The target is the copper chaperone PCu(A)C from Sphingomonas sp., possibly a single domain of it.

Target sequence: MTRNILFLAPILLLSACHTRSSEPKVTEAWVRLPAVAGQPAAAYFTIHGGRSAEKLVRMESALATKTEMHQSMAGMQGMTTMAPLDHVDVPARGTITFKPGGNHAMLIGLDPVVRPGTAVPLRFGFADGTTTEAEAKSVSAGGDAPY

The starting binder is a 75-residue minibinder: SLEEKLAKLSPEVRREIEEAIREFERHLKRKGASKEEQRRRVREMRETTEEALDVIDPERNFEQIQIIFYSPRNQ

Predicted starting complex, target first:
């Protein structure tokens, strides 16, 4: 008179739980070419933070030998200086802008094939292993900013 | 010449460039560079600065002058 009901528990496959967070994105990327051949170029851009706070720790370009991040600073007695940046904090869903007179990336050993209007690929590396890419518009040393 | 190009700039900008070159020479002395190396590298820096002034207006775009002096090769 009593029916046994067997509950079949669903088998949960948890082997590949991917939590998709919004990745950082880069927009308005551009490069100012050096005034003198062989000097560094300067890269500028806007980073849009993803779901989590991140730390930008590395930049690369296939068209450059090396990159370095720097901050322009007002110096004593009206002289300006630059200081190296080891990293840049990117708040979750925040915005960080590299602009003339602020933060910039030096592109060292830029390939001489790069002329005004050449697209320069930039790769951004974050401390958690996240990466993102942007294409930068190149402009001449004396040219206007494209943005 | 560099002097002729600097003479066309505002006194403030001229002074900043001249001081940057002097500080570069002091930096070389602190690193223990020979007098010959100091003369050679200061001459190269002056030539690079002079060439840059043909292309940029440092009154409006001084950051590009700063990049020359703060290049990793000059640290």

The target's site combines strand residues, including Tyr44, His70, Met82 and Met106, with loop residues such as Ala35, Val36, Gln39, Pro40 and Ala141, and a helical stretch at Met79 and Thr80. The binder meets it mainly with its third and fourth helices. Each step mutates the parent sequence, the best binder so far. All structures and effects on binding are computed, reflecting how a structure prediction model judges the interface, and none is measured.

## Step 1

Thr49→Val + Ile56→Val + Ser71→Thr leaves predicted binding unchanged, and the parent sequence stays. The shorter Val56 only grazes target Ala35 and Ala141, whereas Ile56 packs against Ala141. Thr71 loses serine's contact with target Pro40, and position 49 has no steady contact either way. Meanwhile, binder Tyr70 gains a hydrogen bond to target Glu68 and packing on His70 and Met106, perhaps offsetting these losses and others at binder Val55 and Pro72.

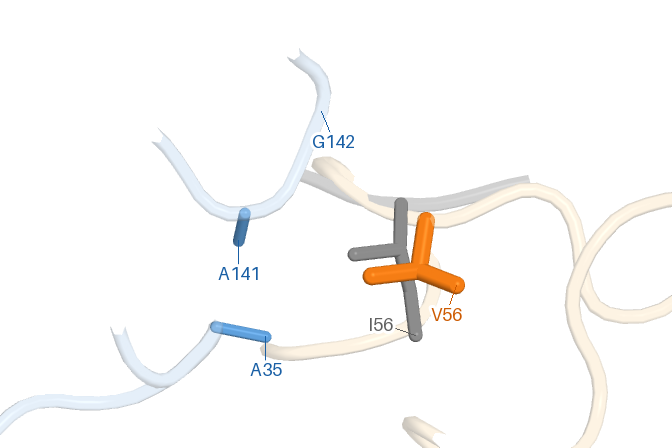
Ile56→Val near target Ala35, Ala141 and Gly142, with the old side chain gray, the new one orange and target residues blue. Only one of the repeated predictions is pictured each time, with dashes for its possible hydrogen bonds; the text counts only contacts that most of the models share.

## Step 2

With Phe62→Lys + Tyr70→Trp, the design is far less likely to bind, by the model, and is discarded. In the parent sequence, Phe62 brushes target Thr80 and Tyr70 rests on target Met82. The variant cannot be placed with confidence, so its contacts are unknown. Either the new charge or the larger ring could be responsible.

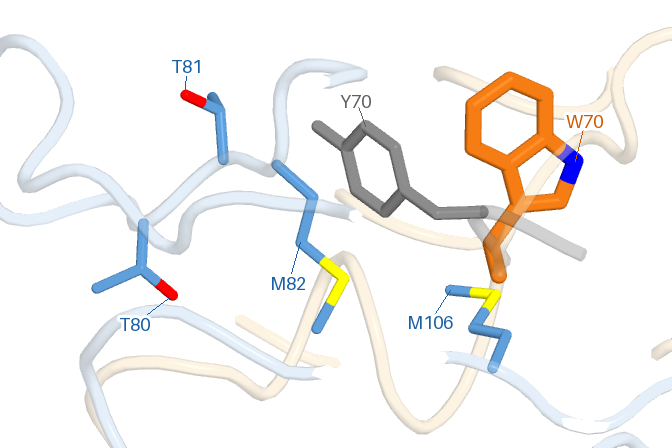
Tyr70→Trp overlaid on the parent pose, near target Thr80, Met82 and Met106.

## Step 3

Glu51→Gln + Ile56→Asn + Gln66→Asn sharply reduces predicted binding, and no reliable pose emerges. In the parent sequence, which stays, Glu51 packs on target Val36, Ile56 on Ala141, and Gln66 on Met82 while hydrogen bonding to Thr80. Asparagine may be too polar at 56 or too short to keep the bond at 66.

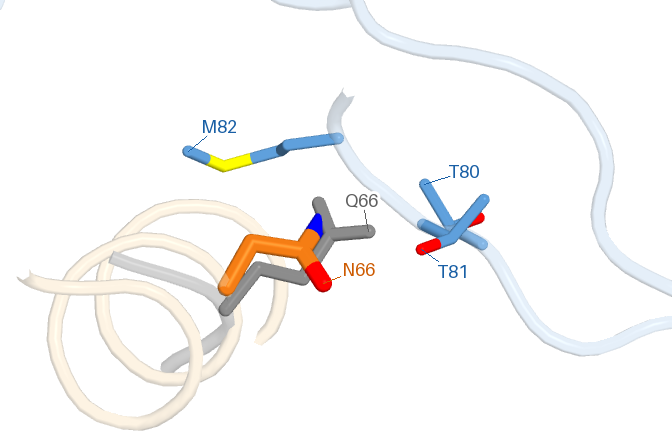
Gln66→Asn beside target Thr80, Thr81 and Met82.

## Step 4

Glu16→Asp + Gln64→Asp + Ile67→Arg is predicted to be strongly deleterious and is dropped. Binder Glu16 originally touches target Met79, Gln64 packs on Arg32 and Ala141 and bonds to the Leu33 backbone, and Ile67 nestles among Pro40, Met82 and Met106. The new pose is uncertain, but a charged arginine in that nonpolar cluster is a plausible culprit.

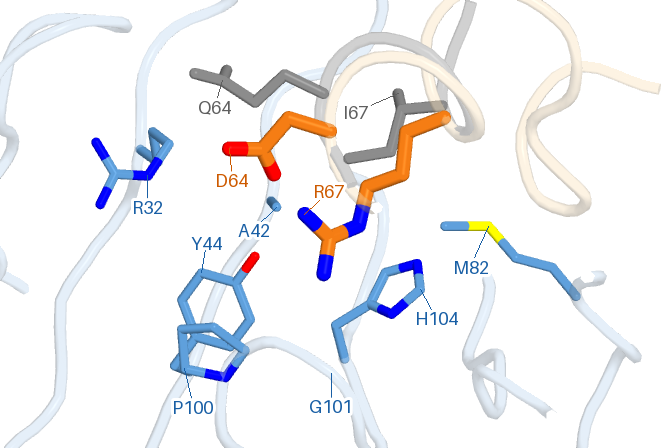
Ile67→Arg and Gln64→Asp overlaid on the parent pose, near target Arg32, Tyr44 and Met82.

## Step 5

The modelled interaction gets much weaker with Phe62→Tyr + Glu63→Tyr + Gln66→Glu, so the parent sequence stands. Its Glu63 hydrogen bonds to target Tyr44, Ser72 and the Gly101 backbone, a network that a bulky tyrosine is unlikely to reproduce. Glu66 also brings charge next to target Met82. Without a dependable pose, the causes remain unresolved.

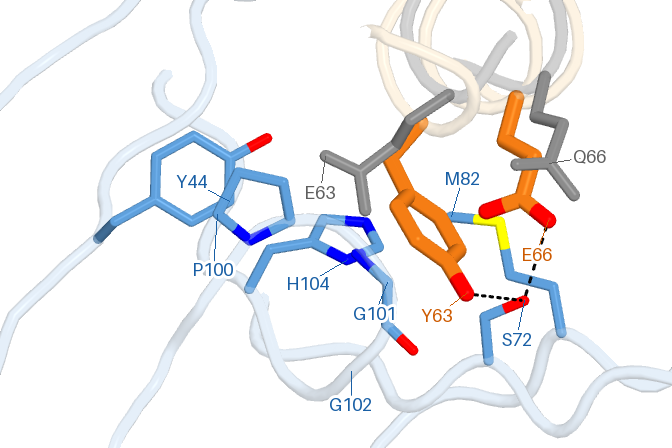
Glu63→Tyr and Gln66→Glu near target Tyr44, Ser72, Met82 and Gly101.

## Step 6

For Thr48→Ser + Ala52→Phe + Ile56→Lys, predicted affinity decreases steeply, and the variant, with no settled pose, is set aside. The original residues all face target loops: Thr48 lies against Val36 and Gln39, Ala52 skims Ala35 and Val36, and Ile56 meets Ala141. Serine removes a methyl group, phenylalanine may crowd the loop, and lysine puts charge at a nonpolar contact.

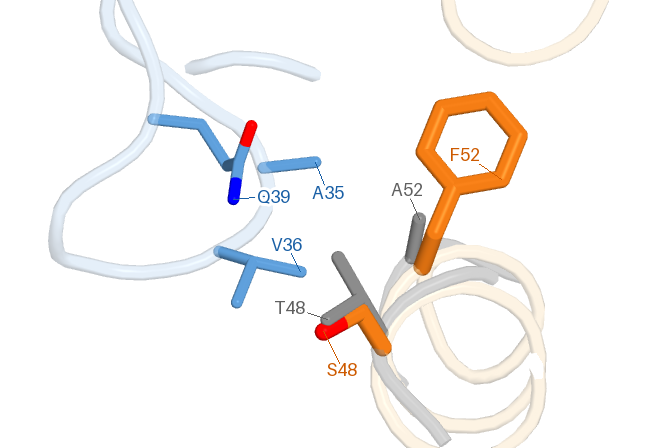
Thr48→Ser and Ala52→Phe overlaid on the parent pose, near target Ala35, Val36 and Gln39.

## Step 7

Arg15→Glu + Phe24→Leu + Ser71→Val greatly reduces predicted binding and is not kept. Of the original residues, only Ser71 steadily touches the target, at Pro40, and valine seems a reasonable partner for proline. The variant has no trustworthy pose, and the old contacts do not explain the loss.

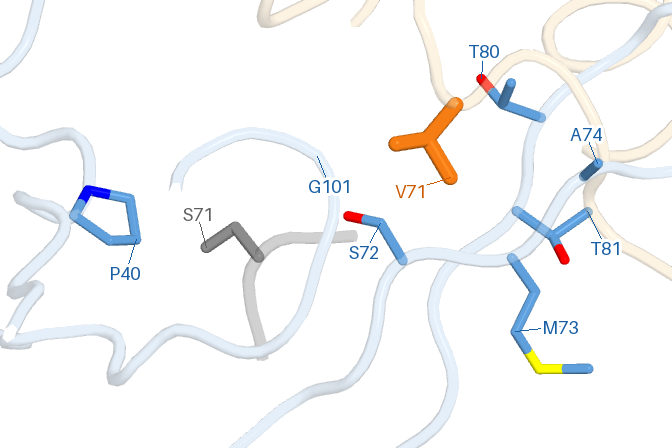
Ser71→Val overlaid on the parent pose, with target Pro40, Ser72 and Thr80.

## Step 8

Phe62→Met + Glu63→Arg + Gln64→Glu makes the design much less likely to bind, by the model, and the parent sequence remains. No convincing pose is found. Arg63 reverses the charge of the side chain that bonds to target Tyr44 and Ser72. Glu64 lacks glutamine's hydrogen bond donor, which may matter beside the target's Leu33 backbone.

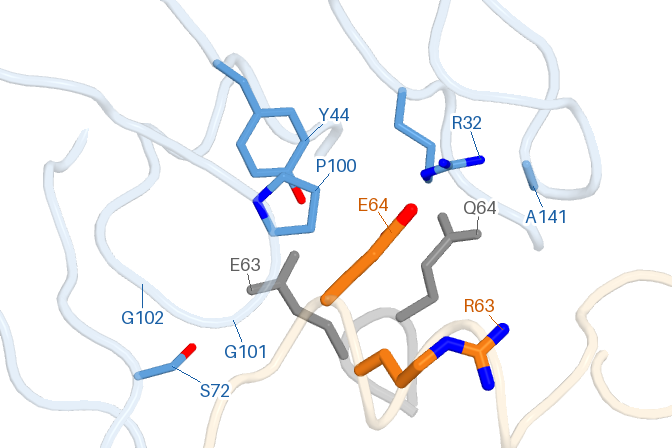
Glu63→Arg and Gln64→Glu overlaid on the parent pose, near target Arg32, Tyr44 and Ser72.

## Step 9

After Phe62→Gln + Gln64→Glu + Gln66→Tyr, the modelled interaction is far weaker, and the variant is left behind without a clear pose. Tyr66 may be too large for glutamine's place against target Thr80 and Met82. An acid at binder position 64 might seem to suit target Arg32, yet every variant carrying one fares badly, though always alongside other mutations.

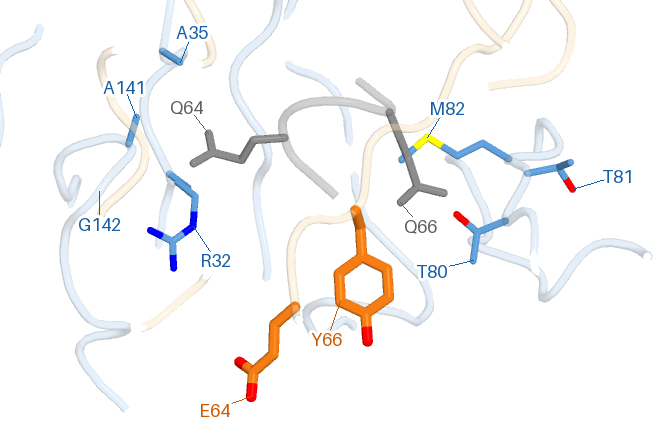
Gln66→Tyr and Gln64→Glu overlaid on the parent pose, near target Arg32, Thr80, Met82 and Ala141.

## Step 10

With Thr49→Ile + Tyr70→Trp + Ser71→Val, predicted affinity increases, and this becomes the parent sequence. Where Tyr70 packs only on target Met82, Trp70 spreads across Glu68, His70, Met82, Met106 and Ile108, although binder Pro72 gives up Ile108. Val71 keeps the contact with target Pro40, and Ile49 makes no steady contact.

The broad indole ring plausibly suits this methionine-rich surface, but no variant isolates its contribution. Trp70 and Val71 also appear in steps 2 and 7, so those losses probably depend on the accompanying mutations.

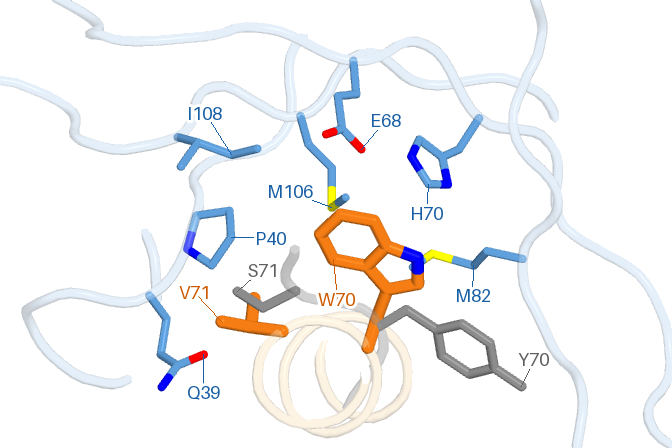
Tyr70→Trp and Ser71→Val with target Pro40, Glu68, His70, Met82, Met106 and Ile108.

## Step 11

Arg26→Tyr + Ile56→Tyr + Trp70→Phe is predicted to be highly deleterious, so the parent sequence holds. The pose becomes uncertain. Phenylalanine may cover too little of the surface around target Met82 and Met106, while Tyr56 may not fit against Ala141. Binder Arg26 has no steady contact to lose.

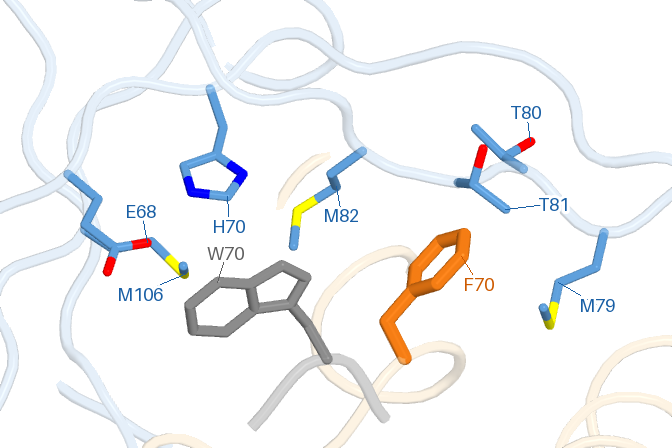
Trp70→Phe overlaid on the parent pose, near target His70, Met82 and Met106.

## Step 12

Predicted binding falls sharply with Asn61→Phe + Phe62→Lys, which is not carried forward and yields no credible pose. In the parent sequence, Asn61 only grazes target Arg32 and Phe62 has no steady contact, so lost contacts explain little. Lys62 also features in step 2, casting suspicion on it, though Phe61 could disturb the binder's loop.

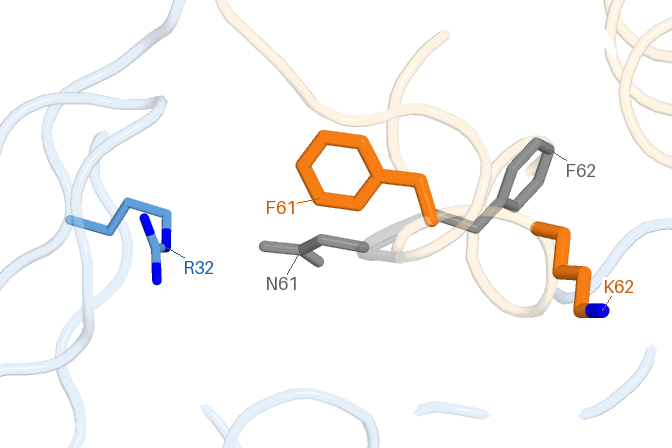
Asn61→Phe and Phe62→Lys overlaid on the parent pose, with target Arg32.

## Step 13

Phe24→Leu + Glu50→Asp + Arg73→Met improves predicted binding and gives the next parent sequence. None of these positions steadily touches the target before or after, so the contacts offer no explanation. An effect on the binder's own fold is possible. With Leu24 and Val71 both accepted, Arg15→Glu becomes the main suspect in step 7, although the background differs.

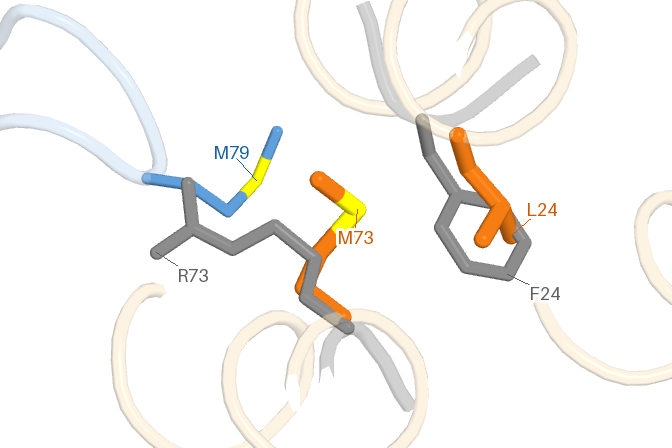
Arg73→Met and Phe24→Leu, shown with target Met79.

## Step 14

The modelled interaction gets weaker with Ala20→Pro + Phe62→Met + Ile68→Leu, and the parent sequence is retained. Pro20 keeps alanine's contact with target Met79, which binder Glu19 now joins, and Leu68 packs on target Gln39, which Ile68 only brushes in this parent. However, Met62 loses the contact Phe62 has here with target Met76. That loss, or proline straining the second helix, may outweigh the added packing.

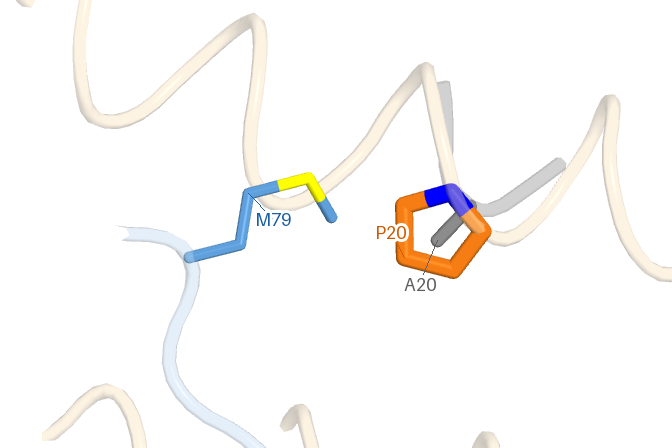
Ala20→Pro beside target Met79.

## Step 15

Arg26→Glu + Pro72→Phe is predicted to be beneficial and is adopted into the parent sequence. Position 26 makes no steady contact either way, and Phe72 merely grazes target Gln39, where proline has no lasting partner. Elsewhere, binder Asn61 gains a hydrogen bond to the target's Ala141 backbone, Gln64 switches from that backbone to Ala35's, and Glu63 loses its bond to target Ser72. Removing a proline may let the fourth helix settle differently, though Glu26 could also contribute.

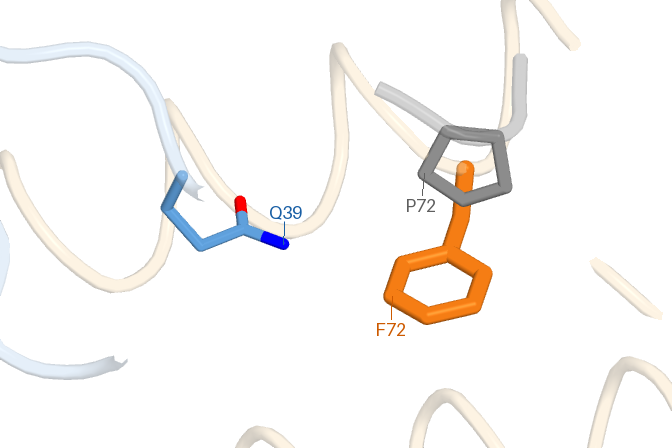
Pro72→Phe near target Gln39.

## Step 16

With Glu63→Asn + Gln66→Glu + Phe69→Asp, predicted affinity decreases greatly, and the variant is rejected. The binder adopts a different pose. Glu63's bonds to target Tyr44 and His104 disappear, with Asn63 just skimming Met106. Glu66 packs on target Met82, which Gln66 only brushes in this parent. Asp69 abandons phenylalanine's contact with target Met79, instead bonding to Tyr44 and packing on Pro100. The new acid may be standing in for Glu63, at the cost of the original fit.

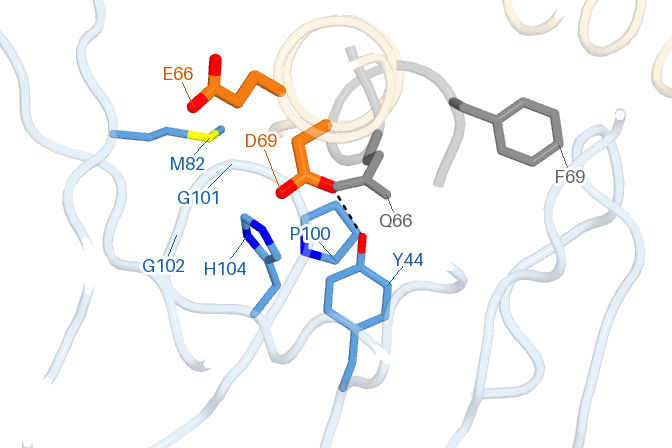
Phe69→Asp and Gln66→Glu near target Tyr44, Met82 and Pro100, with the old binder overlaid on the new pose.

## Step 17

Ala33→Val + Ile56→Val + Ile65→Leu is predicted to be neutral, leaving the parent sequence in place. Val56 still packs on target Ala141, and binder positions 33 and 65 make no steady contact before or after. Binder Glu63 regains target Ser72, while Ala20 loses Met79, and Asn61 and Gln64 lose their bonds to the target backbone. Those bonds therefore seem dispensable, at least in this exchange.

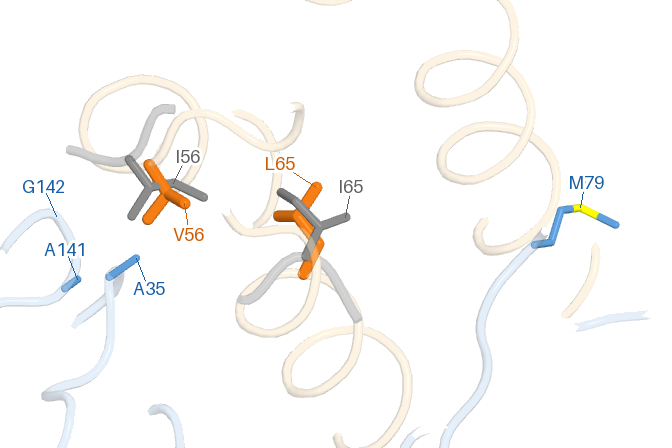
Ile56→Val and Ile65→Leu with target Ala35, Met79 and Ala141.

## What the target wants

The best design comes from step 15 and carries Phe24→Leu + Arg26→Glu + Thr49→Ile + Glu50→Asp + Tyr70→Trp + Ser71→Val + Pro72→Phe + Arg73→Met. By the model, it is far more likely to bind than the starting design, and its interface is confidently predicted.

Final sequence: SLEEKLAKLSPEVRREIEEAIRELEEHLKRKGASKEEQRRRVREMRETIDEALDVIDPERNFEQIQIIFWVFMNQ

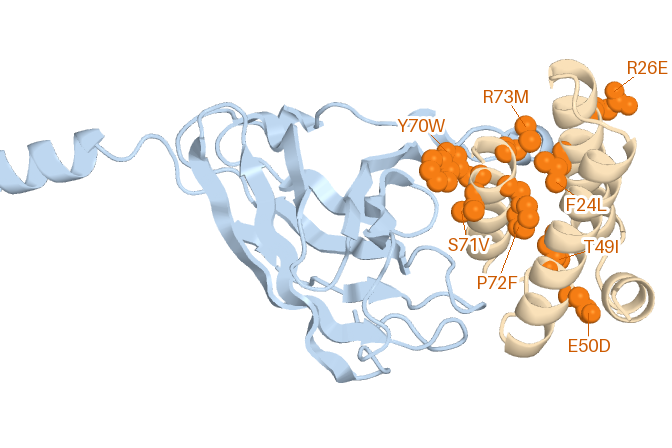
The final complex, with the target pale blue, the binder pale orange and side chains that differ from the start as orange spheres.

The predictions favor a nonpolar face on the binder's fourth helix: Ile67 against target Pro40, Met82 and Met106, a broad Trp70 over His70 and the same methionines, Phe69 on Met79, and a compact Val71 on Pro40. Beside it, they favor Glu63 bonding to target Tyr44 and His104, and a neutral Gln64 reaching the target's loop backbone. Binder Thr48, Glu51, Val55 and Ile68 pack along target Ala35, Val36 and Gln39, while position 56 accepts isoleucine or valine near Ala141.

The predictions disfavor variants that replace binder Phe62, Glu63 or Gln66, or that put an acid at 64 or 69, arginine at 67, a polar or aromatic residue at 56, phenylalanine at 52, or proline at 20. Because every mutation is tested in combination, each of these preferences remains an inference.